# Shaping a minibinder for a putative nickel-responsive regulator

The target was a putative nickel-responsive regulator from Chromatiaceae, or possibly one domain of it.

Target sequence: MSSVEESVREETIRFSVSLPRPLLDELDRRVVKKGYASRSELVRDLIRERIVEETWERGDVEVAGVLTIVYDHHQRELTQHILDIQHRQYIHVVATTHVHMDHHNCLETIIIRGMPVEIERLSLEIGGLRGVRFSELTRASRVQN

Starting minibinder sequence: EDLLDRFRRILAEYSDISEFEKKQIMRVMRIVARVLKRFRPNESDAEEIADSVLEALIDYFSR

Folding the sequences together gives this model.
């Protein structure tokens, strides 16, 4: 029912924390360098990032990953190999984007849902193929507030 | 950058995606923007690629 949708708004609770000076300096440096609006925003992101990491480490629930790759599309066997890996039954490819950036480089993003180990295995297989020039897996999950 | 600011403006219009989920999307979009700059696509391709990726991520996180 739609009444639950109103609870998506986060309730903010304030608290205080004491840090050794060098650690506080590192926190403040990252707030500035990474463009966070506040210490609170950075801390929230760090906690949520850790929660996502722990979810991936436990491996007991379905998560999402986005694999970003660059490869030479002239290598037709490589293109077919990437497709074969994506069609494995134990993963669900939610969406892909596939664009020729120039004559020698194709950018592909692959949004994958599955168990963490399956997504990581796919990422390693594709990233290890000869001809893949860039590969980076973004580990994600839907995080409850 | 112009692309990153564009993505943030687009995401700001989606109220059914949490701020943390928007940041997860932005992490991917920063990678995409970095790749596009490094591999030197023309501008029309860069925006088209980026918009396609962003739309797919929005669709996934808005469910």
């Amino acid at each position: 029912m739609s009444s639950v949708e109103e609870s998506v708004r986060e309730e903010t609770i304030r608290f205080s924390v004491s840090l050794p000076r060098p650690l506080l300096d590192e926190l403040d440096r990252r707030v500035v360098k990474k463009g966070y609006a506040s210490r609170s925003e950075l801390v929230r992101d760090l906690i949520r990032e850790r929660i996502v990491e722990e979810t991936w480490e436990r491996g007991d629930v379905e998560v999402a990953g986005v694999l970003t790759i660059v490869y030479d599309h002239h290598q037709r066997e490589l293109t077919q190999h990437i497709l074969d890996i994506q069609h494995r039954q134990y993963i669900h490819v939610v969406a892909t984007t596939h664009v020729h950036m120039d004559h020698h480089n194709c950018l592909e993003t692959i949004i994958i849902r599955g168990m963490p180990v399956e997504i990581e295995r796919l990422s390693l297989e594709i990233g290890g193929l000869r001809g893949v020039r860039f590969s980076e897996l973004t580990r994600a999950s839907r995080v409850q507030n | 950058e112009d692309l990153l600011d564009r993505f943030r403006r687009i995401l700001a219009e989606y109220s059914d995606i949490s701020e943390f989920e928007k940041k997860q999307i932005m992490r991917v979009m920063r990678i995409v923007a970095r790749v596009l700059k490094r591999f030197r696509p023309n501008e029309s391709d860069a925006e088209e690629i980026a918009d396609s990726v962003l739309e797919a991520l929005i669709d996934y996180f808005s469910r």

All structures and binding effects here were computed rather than measured, and they may be mistaken.

## The target's sheet and the binder residues around it

For Ile31Val, in binder helix 2, the predicted effect on binding was favorable. Both side chains rested on the target's strand residues Thr68, Phe134 and Glu136, so valine kept the same partners with one carbon fewer. Nearby, binder Arg27 gained contacts with target Thr138 and the Arg139 backbone, and binder Phe39 reached target Phe134, although binder Leu36 left target Met101. A shorter side chain may have let the helix settle better against the sheet. This variant became the template, the design on which further edits were made.

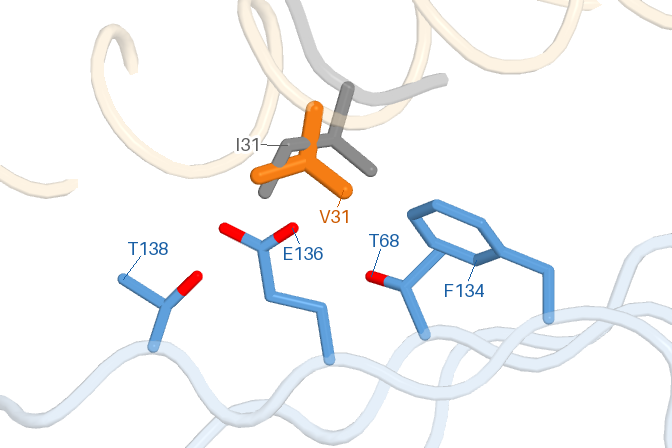
Ile31Val beside target Thr68, Phe134, Glu136 and Thr138, with the old side chain gray, the new one orange and the target's residues blue. In every panel, a dashed line is a polar contact in that particular model; the discussion ignores those that don't recur across predictions.

With Arg40Gly, in the binder loop after helix 2, the target was expected to be held about equally tightly. Arginine had lain against target Met101 and hydrogen-bonded to its backbone, whereas glycine only grazed it. Binder Tyr60 and Arg63 gained backbone hydrogen bonds to target Arg142. Either these compensated or the arginine had contributed little. The template was unchanged.

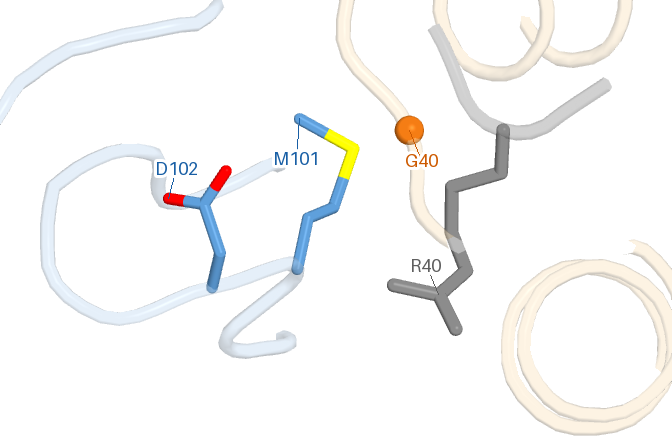
Arg40Gly with target Met101 and Asp102.

Tyr60Glu, in binder helix 3, likely left complex formation unaffected and was not adopted. Tyrosine had covered target Val94, Ile111 and Arg113 and formed a hydrogen bond with that arginine. Glutamate kept only the Val94 contact, making no salt bridge despite its opposite charge to Arg113. The aromatic ring therefore seemed dispensable here.

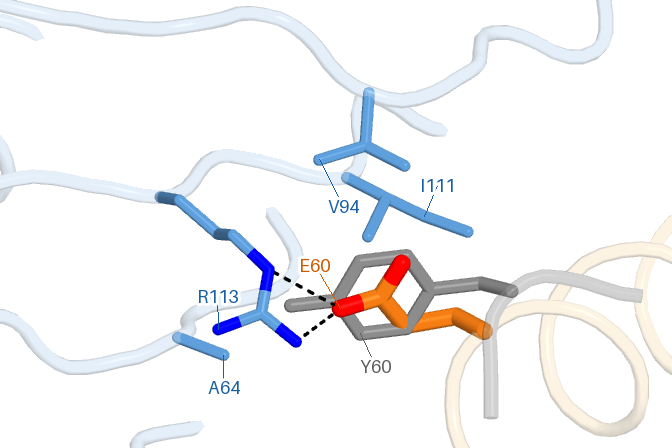
Tyr60Glu among target Ala64, Val94, Ile111 and Arg113.

The Val31Met variant showed diminished target binding in the model, and the template kept valine. Methionine met the same target residues, Thr68, Phe134 and Glu136, while binder Phe39 lost its contact with target Arg133. Valine had now outperformed two larger hydrophobic residues, which suggested limited room between helix and sheet. Having the same partners did not guarantee the same fit.

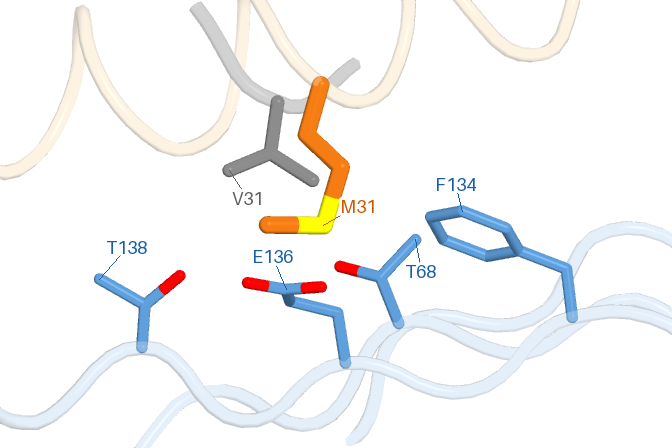
Val31Met against target Thr68, Phe134, Glu136 and Thr138.

After Val35Ala, one turn further along binder helix 2, the complex was predicted to stay about as stable as before. Valine had touched target Val70, Met101 and Phe134, but alanine reached only Phe134, and binder Arg40 also came away from target Met101. This hydrophobic site apparently tolerated a smaller occupant without benefiting from it, so valine stayed.

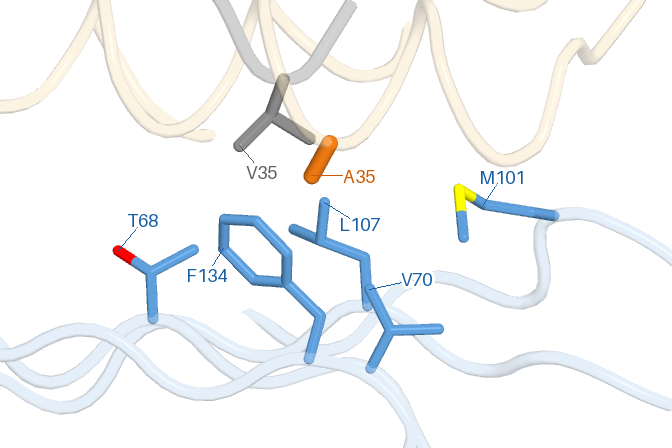
Val35Ala with target Thr68, Val70, Met101, Leu107 and Phe134.

## The Met101 patch and the rim of the interface

For Phe39Glu, at the end of binder helix 2, the computed effect on binding was unfavorable. The ring had spanned target Val70, Met101, Arg133 and Phe134. Glutamate kept Met101 and formed a salt bridge with Arg133, but it also brought negative charge close to target Asp102. Binder Arg27 and Arg40 lost their hydrogen bonds to the target backbone as well. The new ion pair probably could not repay the lost nonpolar packing and the nearby repulsion. The edit was dropped.

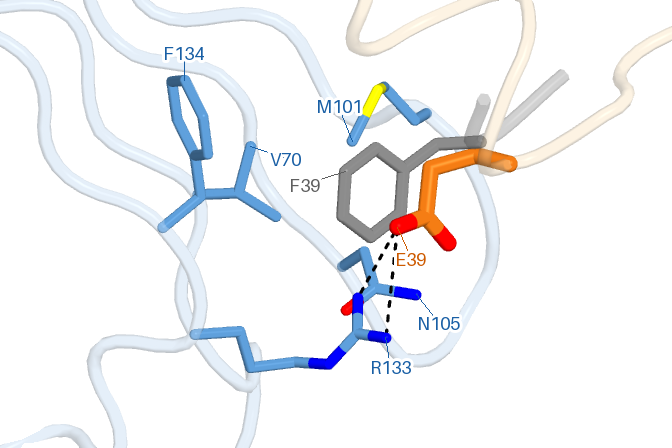
Phe39Glu among target Val70, Met101, Asn105, Arg133 and Phe134.

Had Arg63Gln been adopted at the binder's C-terminus, the predicted hold on the target would have been much the same. Arginine had no stable partner in this template, while the glutamine variant made a backbone hydrogen bond to target Arg142. Chain ends are often mobile, which may explain why the extra bond counted for little.

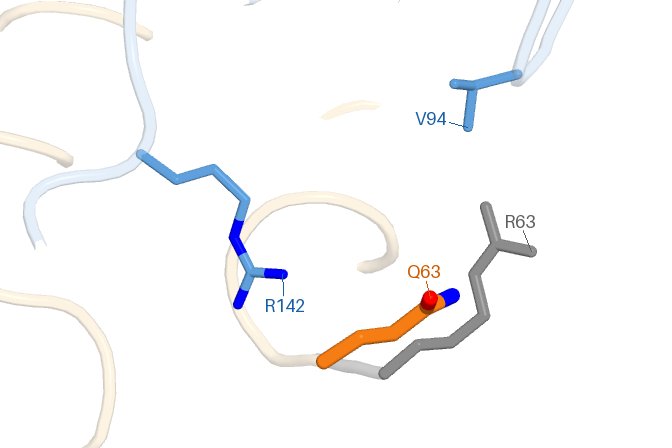
Arg63Gln near target Val94 and Arg142.

Arg8Val, in binder helix 1, probably made little difference to complex formation and was set aside. Arginine had donated a hydrogen bond to the backbone of target Gly35, in a loop, and valine made no lasting contact. An exposed hydrogen bond competes with water, so losing one can cost little.

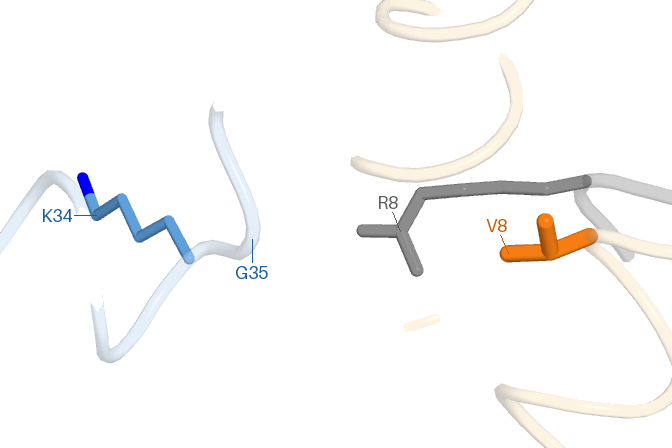
Arg8Val near target Lys34 and Gly35.

In the Phe39Ile variant, modelled target binding was diminished. Isoleucine kept target Val70 and Met101 and picked up Asn105, but it no longer reached Arg133 or Phe134. Binder Arg40 let go of target Met101, while binder Val53 gained target Thr97. Hydrophobicity alone was evidently insufficient, perhaps because a branched side chain covered less of the patch than a flat ring. The template retained phenylalanine.

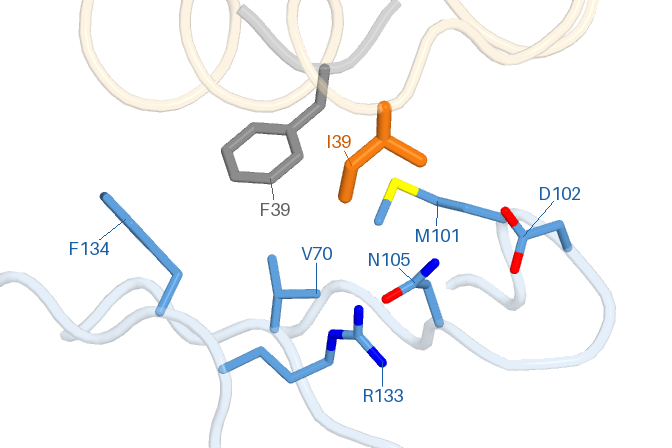
Phe39Ile with target Val70, Met101, Asp102, Asn105, Arg133 and Phe134.

Owing to Phe39Leu, the complex was predicted to weaken. Leucine touched only target Val70 and Met101, and binder Val35 lost its own contact with Val70. New contacts from binder Arg40, Val53 and Phe61 did not make up the difference, and the edit was discarded. Like isoleucine, leucine missed target Phe134 and Arg133, suggesting that the ring's reach toward them was useful.

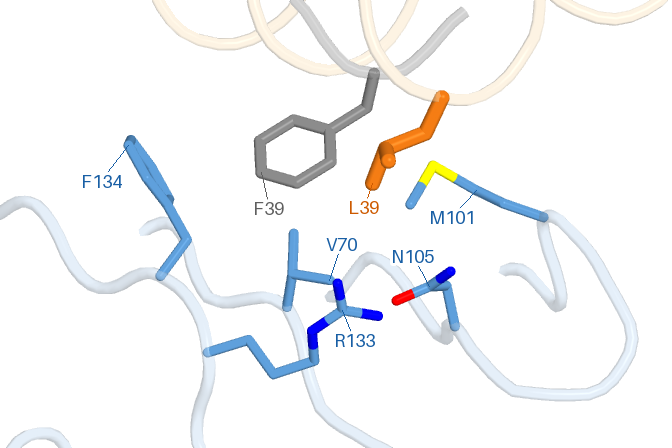
Phe39Leu with target Val70, Met101, Asn105, Arg133 and Phe134.

## Helix 2 near the target's Arg48 and Ala140

For Lys23Ser together with Arg27Ala, both in binder helix 2, the predicted effect on binding was favorable. Lysine had only brushed target Glu41 and Asp45, whereas serine sat against target Arg48. Alanine gave up arginine's packing on target Thr138 and its hydrogen bond to the Arg139 backbone, leaving faint contacts with Arg48 and Thr138.

Binder helix 1 also became more engaged, with Leu4 meeting target Gly35 and Arg8 meeting target Ala37 and Glu41. Removing two long, positive side chains near target Arg48 may have eased crowding or repulsion, though neither edit was tested alone. Both entered the template.

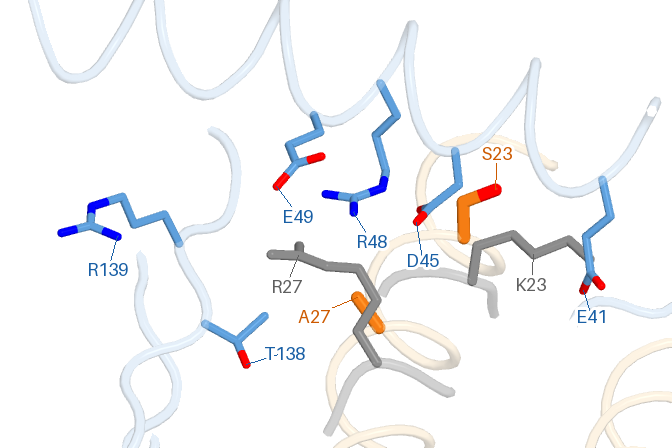
Lys23Ser and Arg27Ala with target Glu41, Asp45, Arg48, Glu49, Thr138 and Arg139.

With Gln24Tyr, also in binder helix 2, the target was expected to be held about as tightly as before. Glutamine had rested on target Arg48 and Ala140 and hydrogen-bonded to Ser141, including its backbone. Tyrosine retained only Ala140, a target contact that binder Phe61 lost. Those hydrogen bonds thus appeared replaceable, and the template remained as it was.

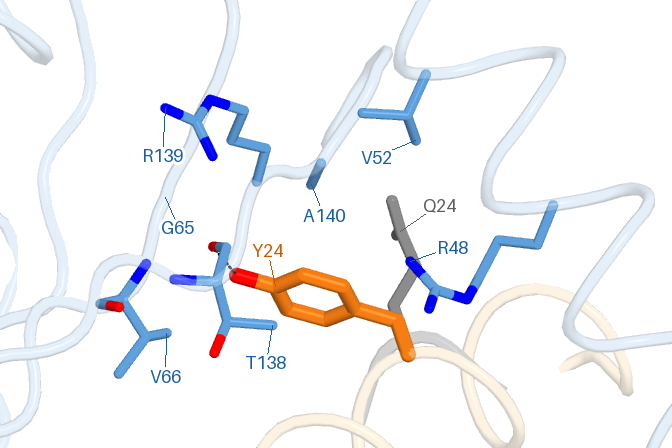
Gln24Tyr among target Arg48, Val52, Val66, Thr138 and Ala140.

Gln24Glu combined with Arg63Lys likely disfavored complex formation by a large margin. Glutamate kept target Ala140 and the bond to the Ser141 backbone, but lost Arg48 and the other Ser141 bond. At the binder's tail, a faint touch on target Gln144 became one on Arg142. Binder Leu4, Arg8 and Glu19 lost contacts with target Gly35, Ala37 and Glu10, respectively.

Since tyrosine had been tolerated at position 24, lost hydrogen bonds alone seemed an unlikely cause. Placing a charge there without a salt bridge may have been costly, but the lysine's share could not be separated. Neither edit was kept.

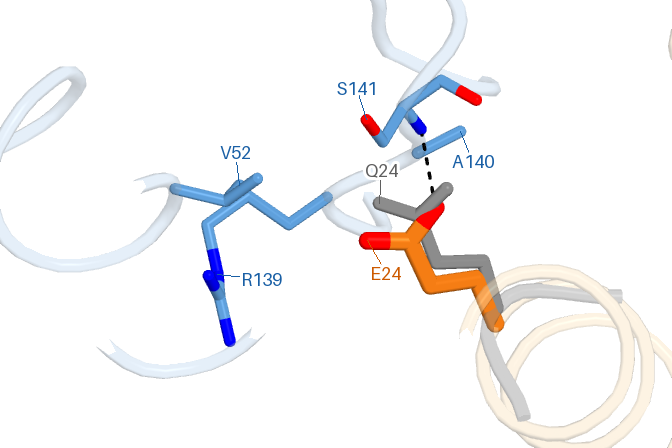
Gln24Glu with target Val52, Arg139, Ala140 and Ser141, the old binder laid onto the new pose.

## The ends of helix 2, helix 3 and the loops

In the variant carrying Ser23Asp and Phe39Asn, computed target binding was roughly preserved. Aspartate traded serine's contact with target Arg48 for a salt bridge to target Arg44. Asparagine kept only target Met101, giving up Val70, Asn105, Arg133 and Phe134. Given the earlier replacements of Phe39, the salt bridge may have offset a loss, or this template may have depended less on the ring. The paired edits could not settle the question and were not carried forward.

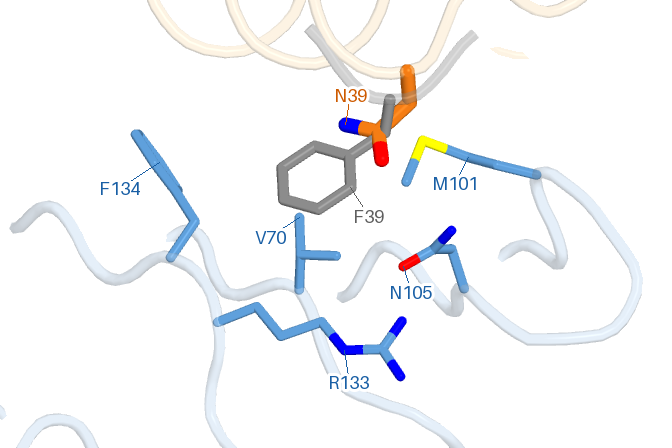
Phe39Asn with target Val70, Met101, Asn105, Arg133 and Phe134.

After Arg34Ala and Arg40Asn, the modelled complex stayed about as strong as before. Binder position 34, in helix 2, lost its salt bridge to target Glu136, and loop position 40 lost its packing and hydrogen bond with target Met101. Binder Tyr60 gained target Arg142, while binder Phe39 lost target Asn105. In keeping with Arg40Gly, these polar contacts seemed to contribute little overall. The template kept both arginines.

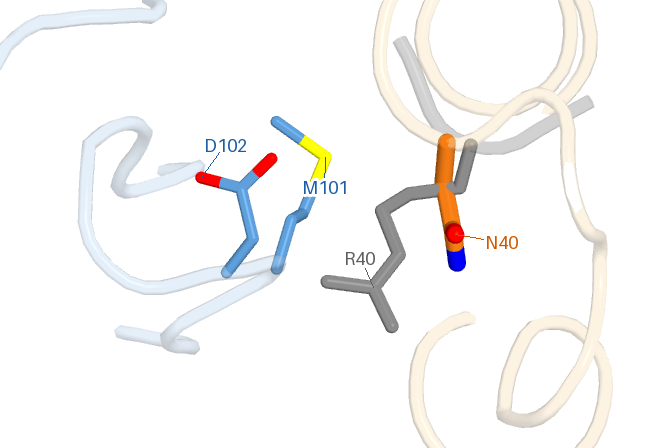
Arg40Asn near target Met101 and Asp102.

For Ala56Pro, in binder helix 3, the predicted effect on binding was favorable. Alanine had lightly touched target Thr97 and Ile111. Proline did likewise and also skimmed target Ala95, while binder Tyr60 gained target Arg142. These small changes did not clearly explain the result. Proline lacks a backbone amide hydrogen and often bends a helix, so it may have adjusted how helix 3 lay on the sheet. The edit joined the template.

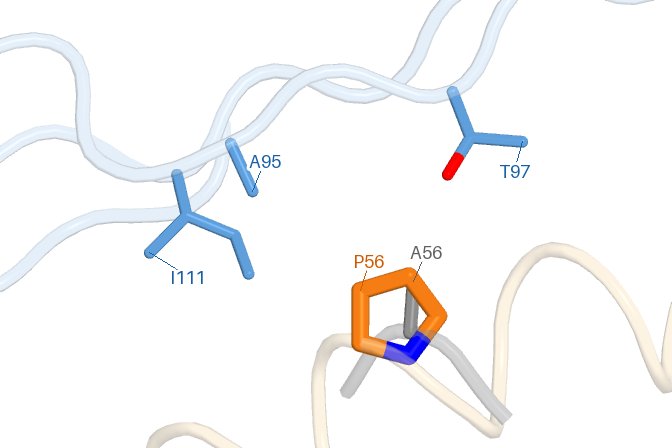
Ala56Pro facing target Ala95, Thr97 and Ile111.

Had Ser15Asp been adopted, in the loop before binder helix 2, the target would probably have been held equally tightly. Serine had only grazed target Val8, and aspartate found no consistent partner. The position seemed too peripheral for the added charge to matter.

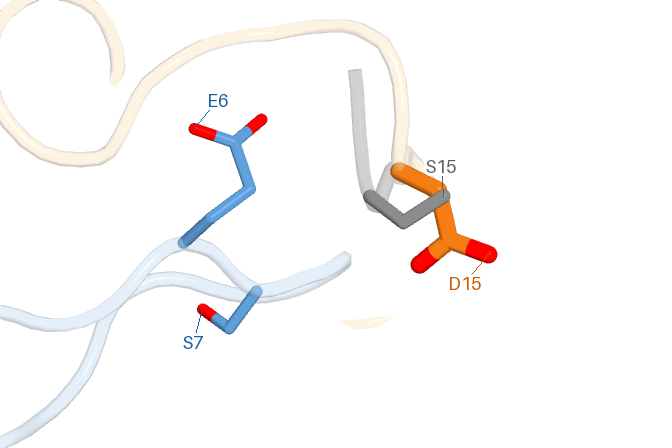
Ser15Asp near target Glu6 and Ser7.

## What the target asked of a binder

The best design carried Lys23Ser, Arg27Ala, Ile31Val and Ala56Pro. Its predicted binding was far better than that of the starting design, and its interface was modelled with confidence.

Final sequence: EDLLDRFRRILAEYSDISEFEKSQIMAVMRVVARVLKRFRPNESDAEEIADSVLEPLIDYFSR

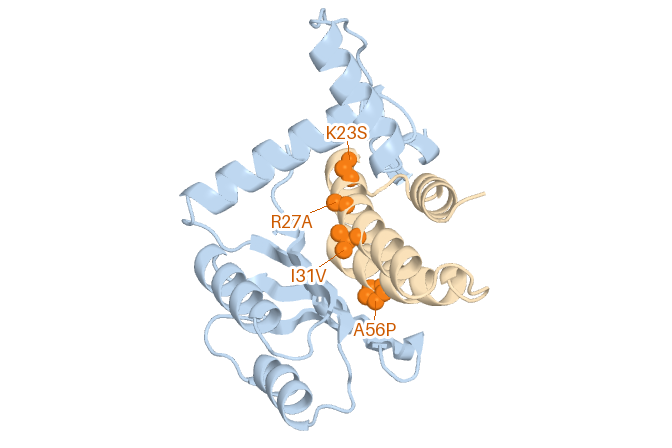
The whole final complex, with the target pale blue, the binder pale orange and the side chains that differ from the start as orange spheres.

The predictions favored a closely fitted, largely nonpolar face on the target's sheet. Binder position 31 did best with compact valine over target Thr68, Phe134 and Glu136. Position 39 did best with phenylalanine spanning target Val70, Met101, Arg133 and Phe134. Binder Val28, Ile49, Val53 and Leu57 extended this face, and Phe20 lay on target Arg48, Ile51 and Val52, although none of these five was varied.

Near target Arg48, the models preferred the small, uncharged pair Ser23 and Ala27 to lysine and arginine. They also preferred proline to alanine at binder position 56, for uncertain reasons. Position 24 accepted neutral glutamine or tyrosine, and position 35 accepted valine or alanine. The changes tried at binder positions 8, 15, 34, 40 and 60 were tolerated, as was glutamine at 63.

The predictions argued against larger side chains at binder position 31, against glutamate, isoleucine or leucine at 39, and most strongly against Glu24 paired with Lys63. Overall, they favored side chains sized to their sites over additional salt bridges and hydrogen bonds.